Reshaping a nanobody against an archaeal TRAM domain protein

A histidine sits on a strand of the target, with a glutamate on one side and an isoleucine and a lysine on the other. The target is a TRAM domain-containing protein from a Thorarchaeota archaeon, possibly shown as just one domain. Nothing here comes from a binding experiment: structures and outcomes alike are computed.

The target sequence: MQKVITGQIVAADISSMGDKRYGYLGIETDDNEHIKIKVTAFTKYDTLDVGAKVKIVLESVGDEALLAAKNINNAISR

The starting nanobody: QVQLQESGGGLVQAGGSLRLSCATSTHLSNLLGVAWFRQAPGKEREFVAVLIIMSGSTDYANSVKNRFTISRDNAKNTVYLQMNSLKPEDTAVYYCAAAPYGIKKDIPEDYENWGQGTQVTVSS

This is the structural model for those sequences.
């Protein structure tokens, strides 16, 4: 199942191992919700920078409550 | 399941100060938000303050703005509410609440975990 949100990256806790990025982002959605999302080595992204306005495609991973980003794209530039 | 334990309540004269503590059973980094709500007898539970853990962002109810400060100590897994210039209308049971993944700041239904509350009484 996929969920699409739009908002701003307001915090990042991202680690690197080689060229792989993983960790968590804090998002403030356009609906004034604050959410935490997971970034995995399989996440396709334009940016992970704090302050970026983004559209995020979220998906469930197994039975975990924390959603992972499938795609993170710049909202303003597209 | 995250456990929350409030402490620091008591009786204080108007104009005085108290610091409330909310100890959590998990690293604060595992939470998205920690908030304080309060409830006076016969009234609805009302939002007081929230700390968004990852961003460090805070917000306050207008009635407590500039008098109350929410803060944290990550080493102790504890969130604080410093209450200054207390007024009799601040008298209430104060509840700590936490959410691990998502909230709207001032909506109590978005918080999954609650403490049992601590009484604050401000005498005139």
């Amino acid at each position: 199942m996929q969920k699409v949100i739009t908002g701003q990256i307001v915090a990042a806790d991202i680690s690197s191992m080689g060229d792989k990025r993983y960790g968590y982002l804090g998002i403030e959605t356009d609906d004034n919700e604050h959410i935490k999302i997971k970034v995995t080595a399989f996440t396709k992204y334009d940016t992970l920078d704090v302050g970026a306005k983004v559209k995020i495609v979220l998906e469930s991973v197994g039975d975990e409550a924390l959603l992972a980003a499938k795609n993170i794209n710049n909202a303003i530039s597209r | 399941q995250v456990q929350l334990q409030e402490s620091g309540g008591g009786l204080v004269q108007a104009g005085g100060s108290l610091r409330l503590s909310c100890a959590t059973s998990t690293h604060l980094s595992n939470l998205l938000g920690v908030a304080w709500f309060r409830q006076a007898p016969g009234k609805e539970r009302e939002f007081v303050a929230v700390l968004i853990i990852m961003s460090g962002s805070t917000d306050y109810a207008n009635s407590v703005k500039n008098r109350f400060t929410i803060s944290r100590d990550n080493a102790k897994n504890t969130v604080y509410l410093q209450m200054n210039s207390l007024k009799p209308e601040d008298t209430a049971v104060y509840y700590c609440a936490a959410a691990p993944y998502g909230i709207k700041k001032d909506i109590p239904e978005d918080y999954e975990n609650w403490g049992q509350g601590t009484q604050v009484t401000v005498s005139s």

Residues are numbered sequentially along each chain, without an antibody numbering scheme. The nanobody meets the target through its three variable loops, CDR1, CDR2 and CDR3. Each mutant is made from the best design so far, called the template, and compared with it.

True or false: S57R, at a CDR2 serine with no lasting target contact, is predicted to cost the nanobody some binding. False; predicted binding is retained. The arginine forms a salt bridge with the target's Glu28, but gains nothing overall, perhaps because water competes for both charges. The template keeps its serine.

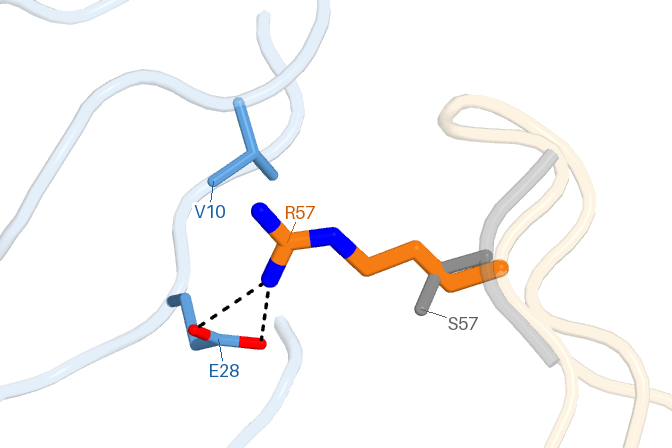
S57R near the target's Val10 and Glu28, with the old side chain gray, the new one orange and target residues blue. Each close-up shows one of several predicted models, with close polar atoms joined by dashes; the text goes by what most predictions agree on, which may be fewer bonds.

In CDR3, Pro100 only grazes the target's Lys36, while Ile103 makes a backbone-to-backbone hydrogen bond with the target's His34. Does P100V/I103S weaken or strengthen predicted binding? It weakens it greatly, and the mutant has no reliable modelled placement. Losing proline's rigidity or isoleucine's nonpolar bulk could unsettle the loop, but the two effects cannot be separated. Neither substitution is kept.

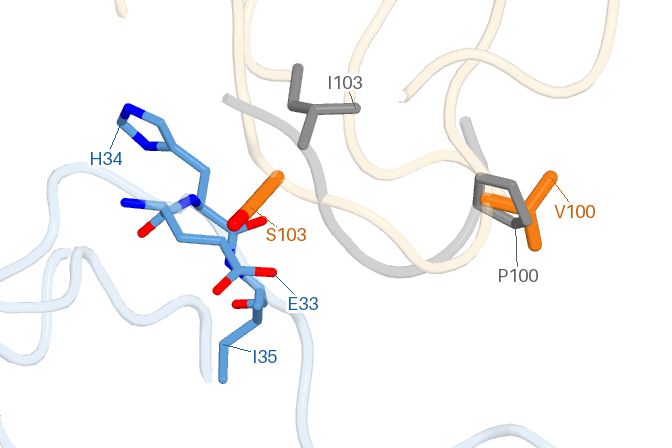
P100V/I103S laid onto the template's pose, with the target's Glu33, His34 and Ile35.

Leu32 in CDR1 rests against the target's His34, Ile35 and Lys36. Does L32D make the nanobody a better binder in the model? No, a worse one, with no trustworthy position on the target, so leucine stays. Despite the nearby lysine, this spot probably needs nonpolar contact, and aspartate is costly to pull out of water.

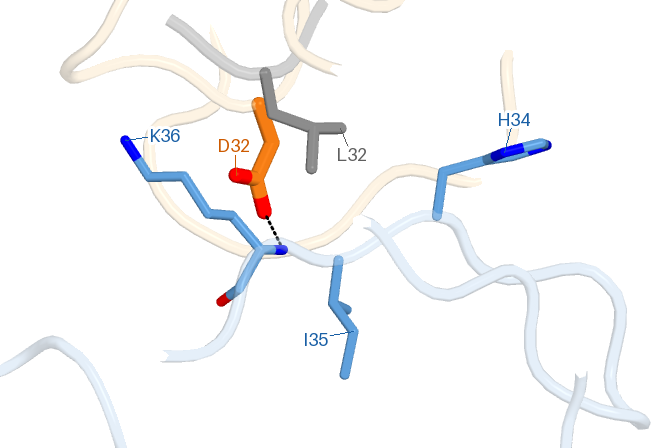
L32D with the target's His34, Ile35 and Lys36.

Ser29, also in CDR1, has a backbone hydrogen bond to the target's Lys36. Does S29I make a weaker predicted binder? No, computed binding is about the same. Isoleucine keeps the bond, as one might expect of a contact made by the main chain. The template is unchanged.

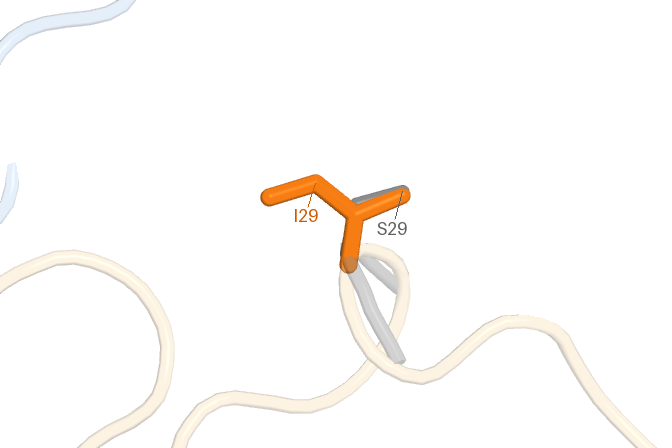
S29I, with no target residue near enough to be drawn.

Alongside that bond from Ser29, CDR2's Met54 nestles among the target's Ala11, Ala12, Tyr24, Leu25 and Lys36. True or false: S29G/M54I would cost some predicted binding. True, binding is lost in the model, and the complex becomes uncertain. Glycine may loosen CDR1, or branched isoleucine may fit poorly where flexible methionine lay. Either could be responsible, and both are dropped.

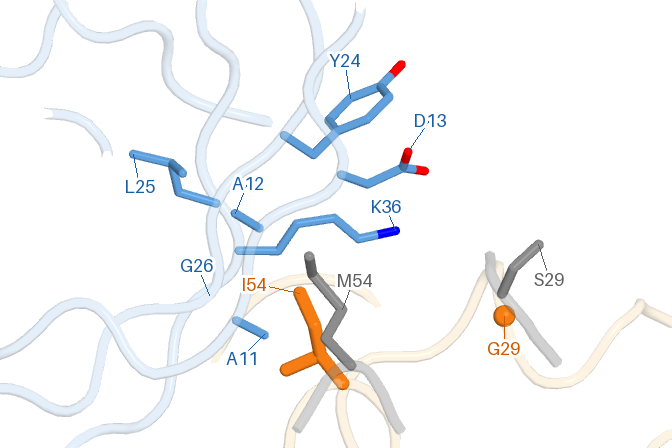
S29G/M54I with target residues including Ala11, Ala12, Tyr24, Leu25 and Lys36.

Does I103E, at the CDR3 residue whose backbone pairs with the target's His34, weaken or strengthen predicted binding? It weakens it sharply, leaving no dependable model of the complex, and is discarded. The side chain evidently matters here even though the bond belongs to the backbone. A negative charge near the target's Glu33 and the loss of nonpolar bulk are both plausible causes.

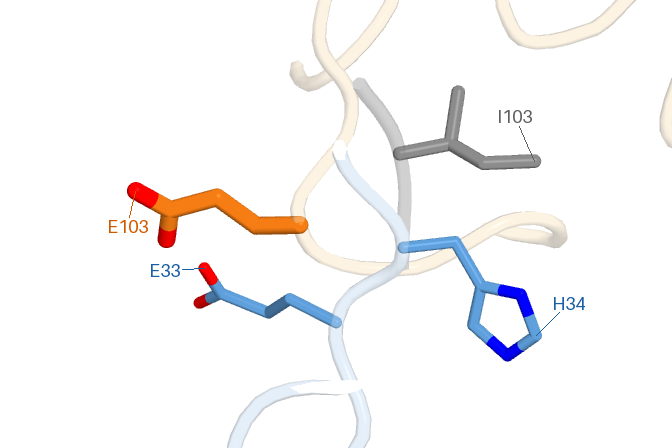
I103E with the target's Glu33 and His34.

S29D/I52V alters the CDR1 serine bonded to the target's Lys36 and a CDR2 isoleucine lying against the target's His34. Does it make a better predicted binder? No, it is hardly different. Asp29 preserves the backbone bond and Val52 still touches the histidine, which suggests that both positions have some latitude. The template stands.

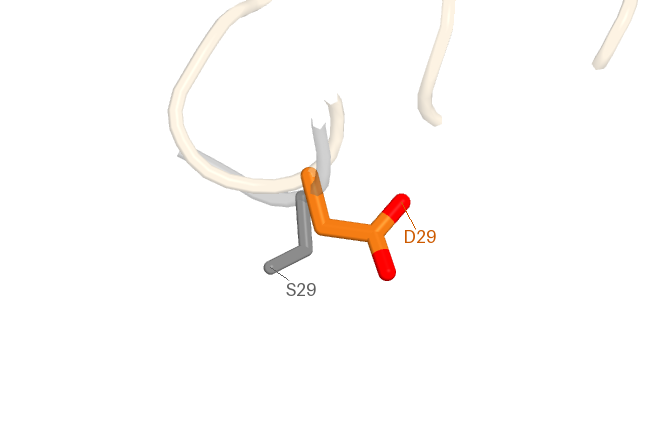
S29D, with no target residue close enough to appear.

Gly102 in CDR3 makes only glancing contact with the target's His34 and Ile35. Does G102R make this nanobody a weaker binder in the prediction? No, a much stronger one. The arginine lies along the target's Glu33 and Ile35 and forms a salt bridge with Glu33, although the nanobody's Leu32 loses touch with Lys36. A side chain here probably fills unused space while meeting a complementary charge, and replacing glycine may also steady the loop. This mutant becomes the template.

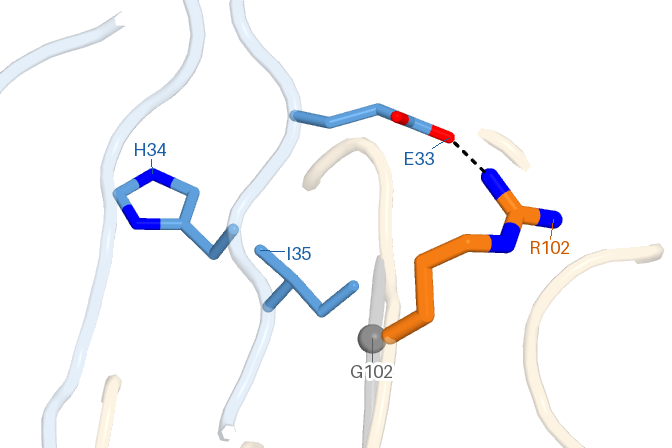
G102R with the target's Glu33, His34 and Ile35.

True or false: S55P/R102N is expected to cost binding, given that CDR2's Ser55 skims the target's Val10 and Ala11 and Arg102 holds the bridge to Glu33. False; predicted binding is retained. Pro55 settles against Val10, while Asn102 hydrogen-bonds to Glu33 and still touches Ile35. Elsewhere, the nanobody's Lys104 loses a hydrogen bond to the backbone of the target's Asp31, and its Lys105 leaves His34. A neutral polar partner for Glu33 may be enough, or the proline may be making up a loss. The template keeps Ser55 and Arg102.

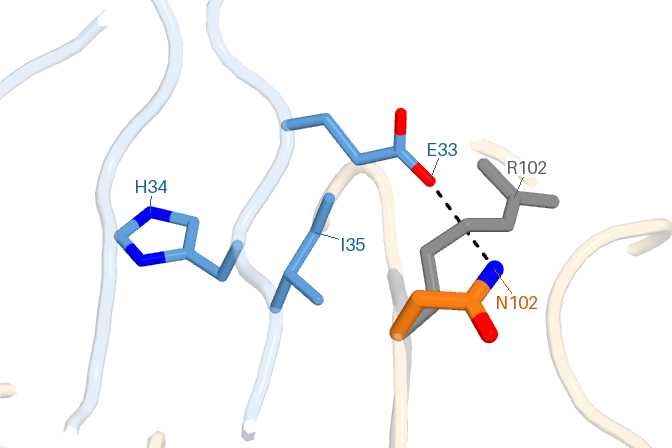
R102N with the target's Glu33, His34 and Ile35.

Tyr101 in CDR3 pairs its backbone with that of the target's Lys36 and sets its ring against the target's Ala65 and Leu66. Does Y101K weaken or strengthen predicted binding? It weakens it by a wide margin. The backbone bond survives, but both side-chain contacts vanish, as does the bond from the nanobody's Lys104 to Asp31. Lysine is probably a poor cover for this nonpolar patch, especially close to another lysine. Tyrosine stays.

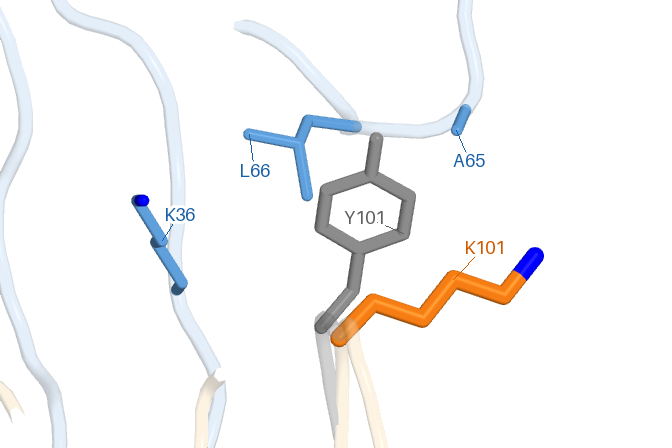
Y101K with the target's Lys36, Ala65 and Leu66.

The template's Met54 touches the target's Ala11, Ala12, Tyr24, Leu25, Gly26 and Lys36. Does M54F make a better binder, as computed? No, a worse one. The ring keeps most of these neighbors and reaches Asp13, but gives up Lys36, and the nanobody's Lys104 comes away from Glu33. This surface may suit a slim, flexible chain better than a rigid ring, so methionine remains.

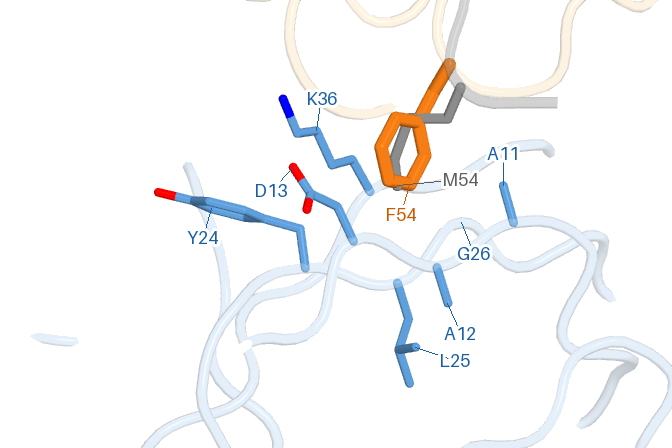
M54F with target residues including Ala11, Asp13, Tyr24, Leu25 and Lys36.

Does Y101W, replacing the CDR3 ring that covers the target's Ala65 and Leu66, make a weaker predicted binder? Yes, weaker. Tryptophan holds the backbone bond to Lys36 and the contact with Ala65, but misses Leu66. Its larger double ring seems unable to sit against both, and it is not carried forward.

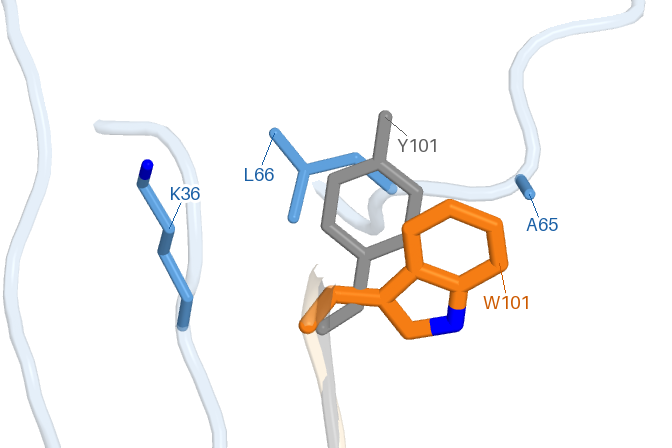
Y101W with the target's Lys36, Ala65 and Leu66.

True or false: I52L, at the CDR2 residue leaning on the target's His34, would cost some predicted binding. False; it gains binding in the model and becomes the template. Leucine touches the same histidine, so the contacts do not explain the gain. Branching farther from the backbone may simply allow an easier fit.

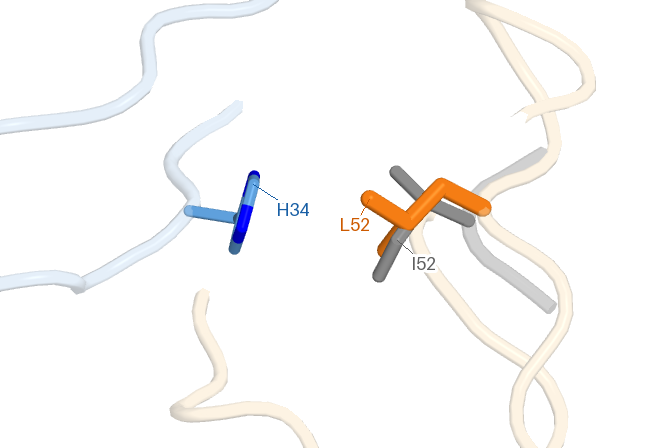
I52L with the target's His34.

Ile103 in CDR3 still engages the target's His34 through its backbone. Does I103F weaken or strengthen predicted binding? It strengthens it. Phenylalanine keeps the backbone bond and adds side-chain contact with His34, plausibly because a flat ring sits well against the histidine's ring. The nanobody's Leu32 regains Lys36 and its Lys104 forms a salt bridge with the target's Asp31, though Arg102 no longer lies snugly on Glu33. The template now carries Phe103.

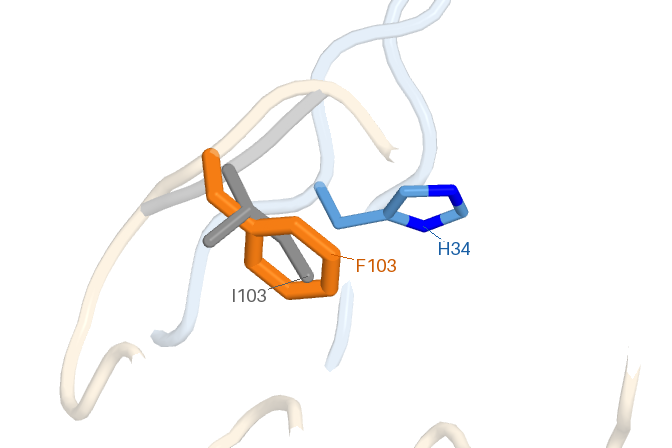
I103F with the target's His34.

With Phe103 both bonded to the target's His34 and pressed against it, does F103T make a better predicted binder? No, a worse one. Threonine retains only the backbone bond, and the bridge from the nanobody's Lys104 to Asp31 disappears. A short side chain apparently cannot cover the histidine, and phenylalanine is kept.

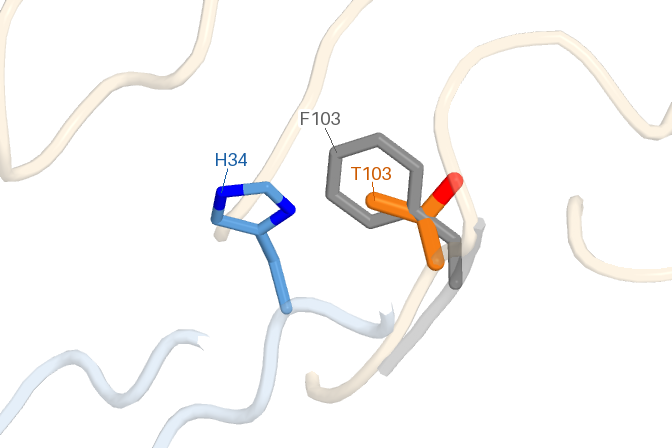
F103T with the target's His34.

Does Y101L, removing the CDR3 ring from the target's Ala65 and Leu66, make a weaker binder in the model? No, predicted binding is essentially unchanged. Leucine touches both residues and keeps the backbone bond to Lys36. The patch seems to need a nonpolar group of suitable size, aromatic or otherwise. With no gain, the template keeps tyrosine.

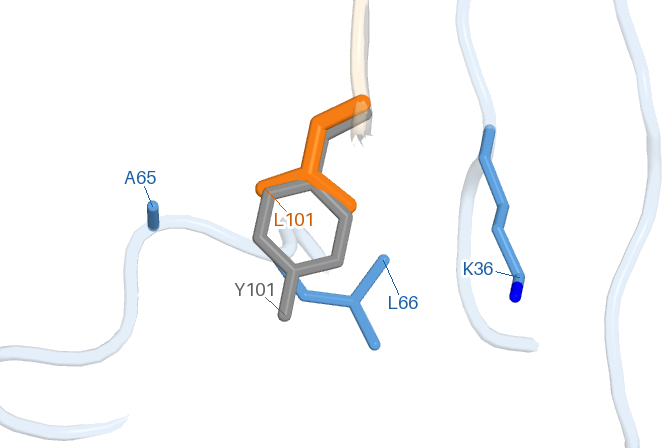
Y101L with the target's Lys36, Ala65 and Leu66.

True or false: Y101F/F103V, changing the CDR3 rings on the target's Ala65 and Leu66 and on its His34, is predicted to cost binding. True, some computed binding is lost. Phe101 makes the same contacts as tyrosine, whereas Val103 keeps only its backbone bond, and the nanobody's Asp110 comes close to the like-charged Glu33 of the target. The resemblance to F103T points toward the valine, although this pair cannot prove it. The template stays as it is.

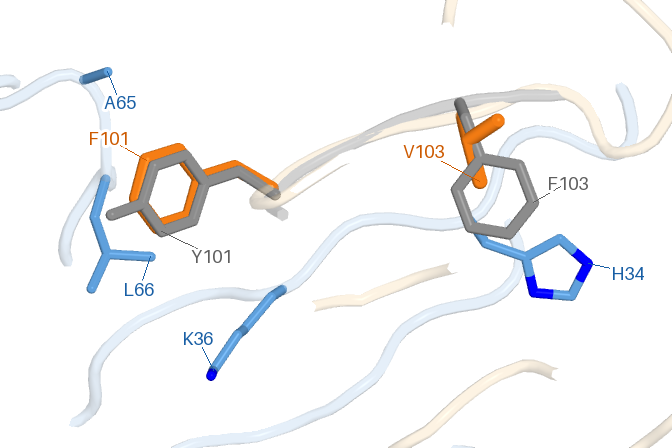
Y101F/F103V with the target's His34, Lys36, Ala65 and Leu66.

Leu52 in CDR2 rests on the target's His34, and Tyr101 in CDR3 meets its Lys36, Ala65 and Leu66. Does L52N/Y101F weaken or strengthen predicted binding? It strengthens it, and the mutant becomes the template. Asn52 hydrogen-bonds to His34, while Phe101 preserves the tyrosine's contacts. The nanobody's Ser55 also closes onto Val10, and Arg102 lies against Glu33 again. Histidine's ring nitrogens suit an amide partner, and a nonpolar patch may have no use for tyrosine's hydroxyl, but neither substitution is tested alone, so the credit belongs to the pair.

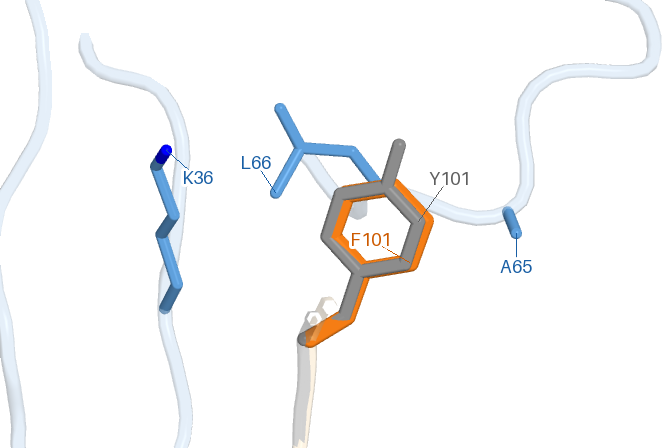
Y101F with the target's Lys36, Ala65 and Leu66.

That mutant is the best design overall, differing from the start by I52N/Y101F/G102R/I103F. It is predicted to bind far better than the starting nanobody, through an interface modelled with confidence.

Its sequence: QVQLQESGGGLVQAGGSLRLSCATSTHLSNLLGVAWFRQAPGKEREFVAVLNIMSGSTDYANSVKNRFTISRDNAKNTVYLQMNSLKPEDTAVYYCAAAPFRFKKDIPEDYENWGQGTQVTVSS

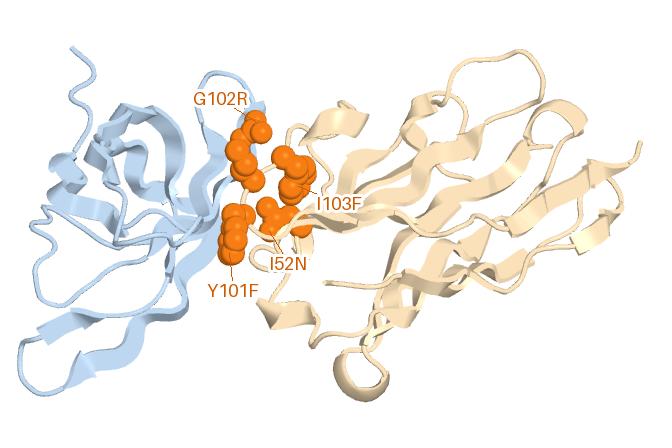
The final complex, with the target pale blue, the nanobody pale orange and the side chains that differ from the start as orange spheres.

What does this target want from a binder? The predictions favor a CDR3 that runs along the target's strand from Glu33 to Lys36, with binder positions 101 and 103 pairing their backbones with Lys36 and His34. They favor a medium-sized nonpolar side chain at 101 to cover Ala65 and Leu66, such as phenylalanine, tyrosine or leucine, and phenylalanine at 103 against His34. Position 102 does well with a side chain that reaches Ile35 and bonds to Glu33: arginine gives the largest predicted gain, and asparagine matches it when accompanied by Pro55. The binder's Lys104 supplies a further salt bridge to the target's Asp31.

Outside CDR3, the predictions favor keeping Leu32 on the same strand and Met54 on the surface around the target's Ala11, Tyr24 and Leu25. At position 52, leucine beats isoleucine, and asparagine bonded to His34 does better still in company with Phe101. Position 29 works through its backbone and accepts several side chains, while a salt bridge from position 57 adds no evident benefit. The models argue against acidic residues at 32 or 103, small side chains at 103, lysine or tryptophan at 101, and phenylalanine at 54.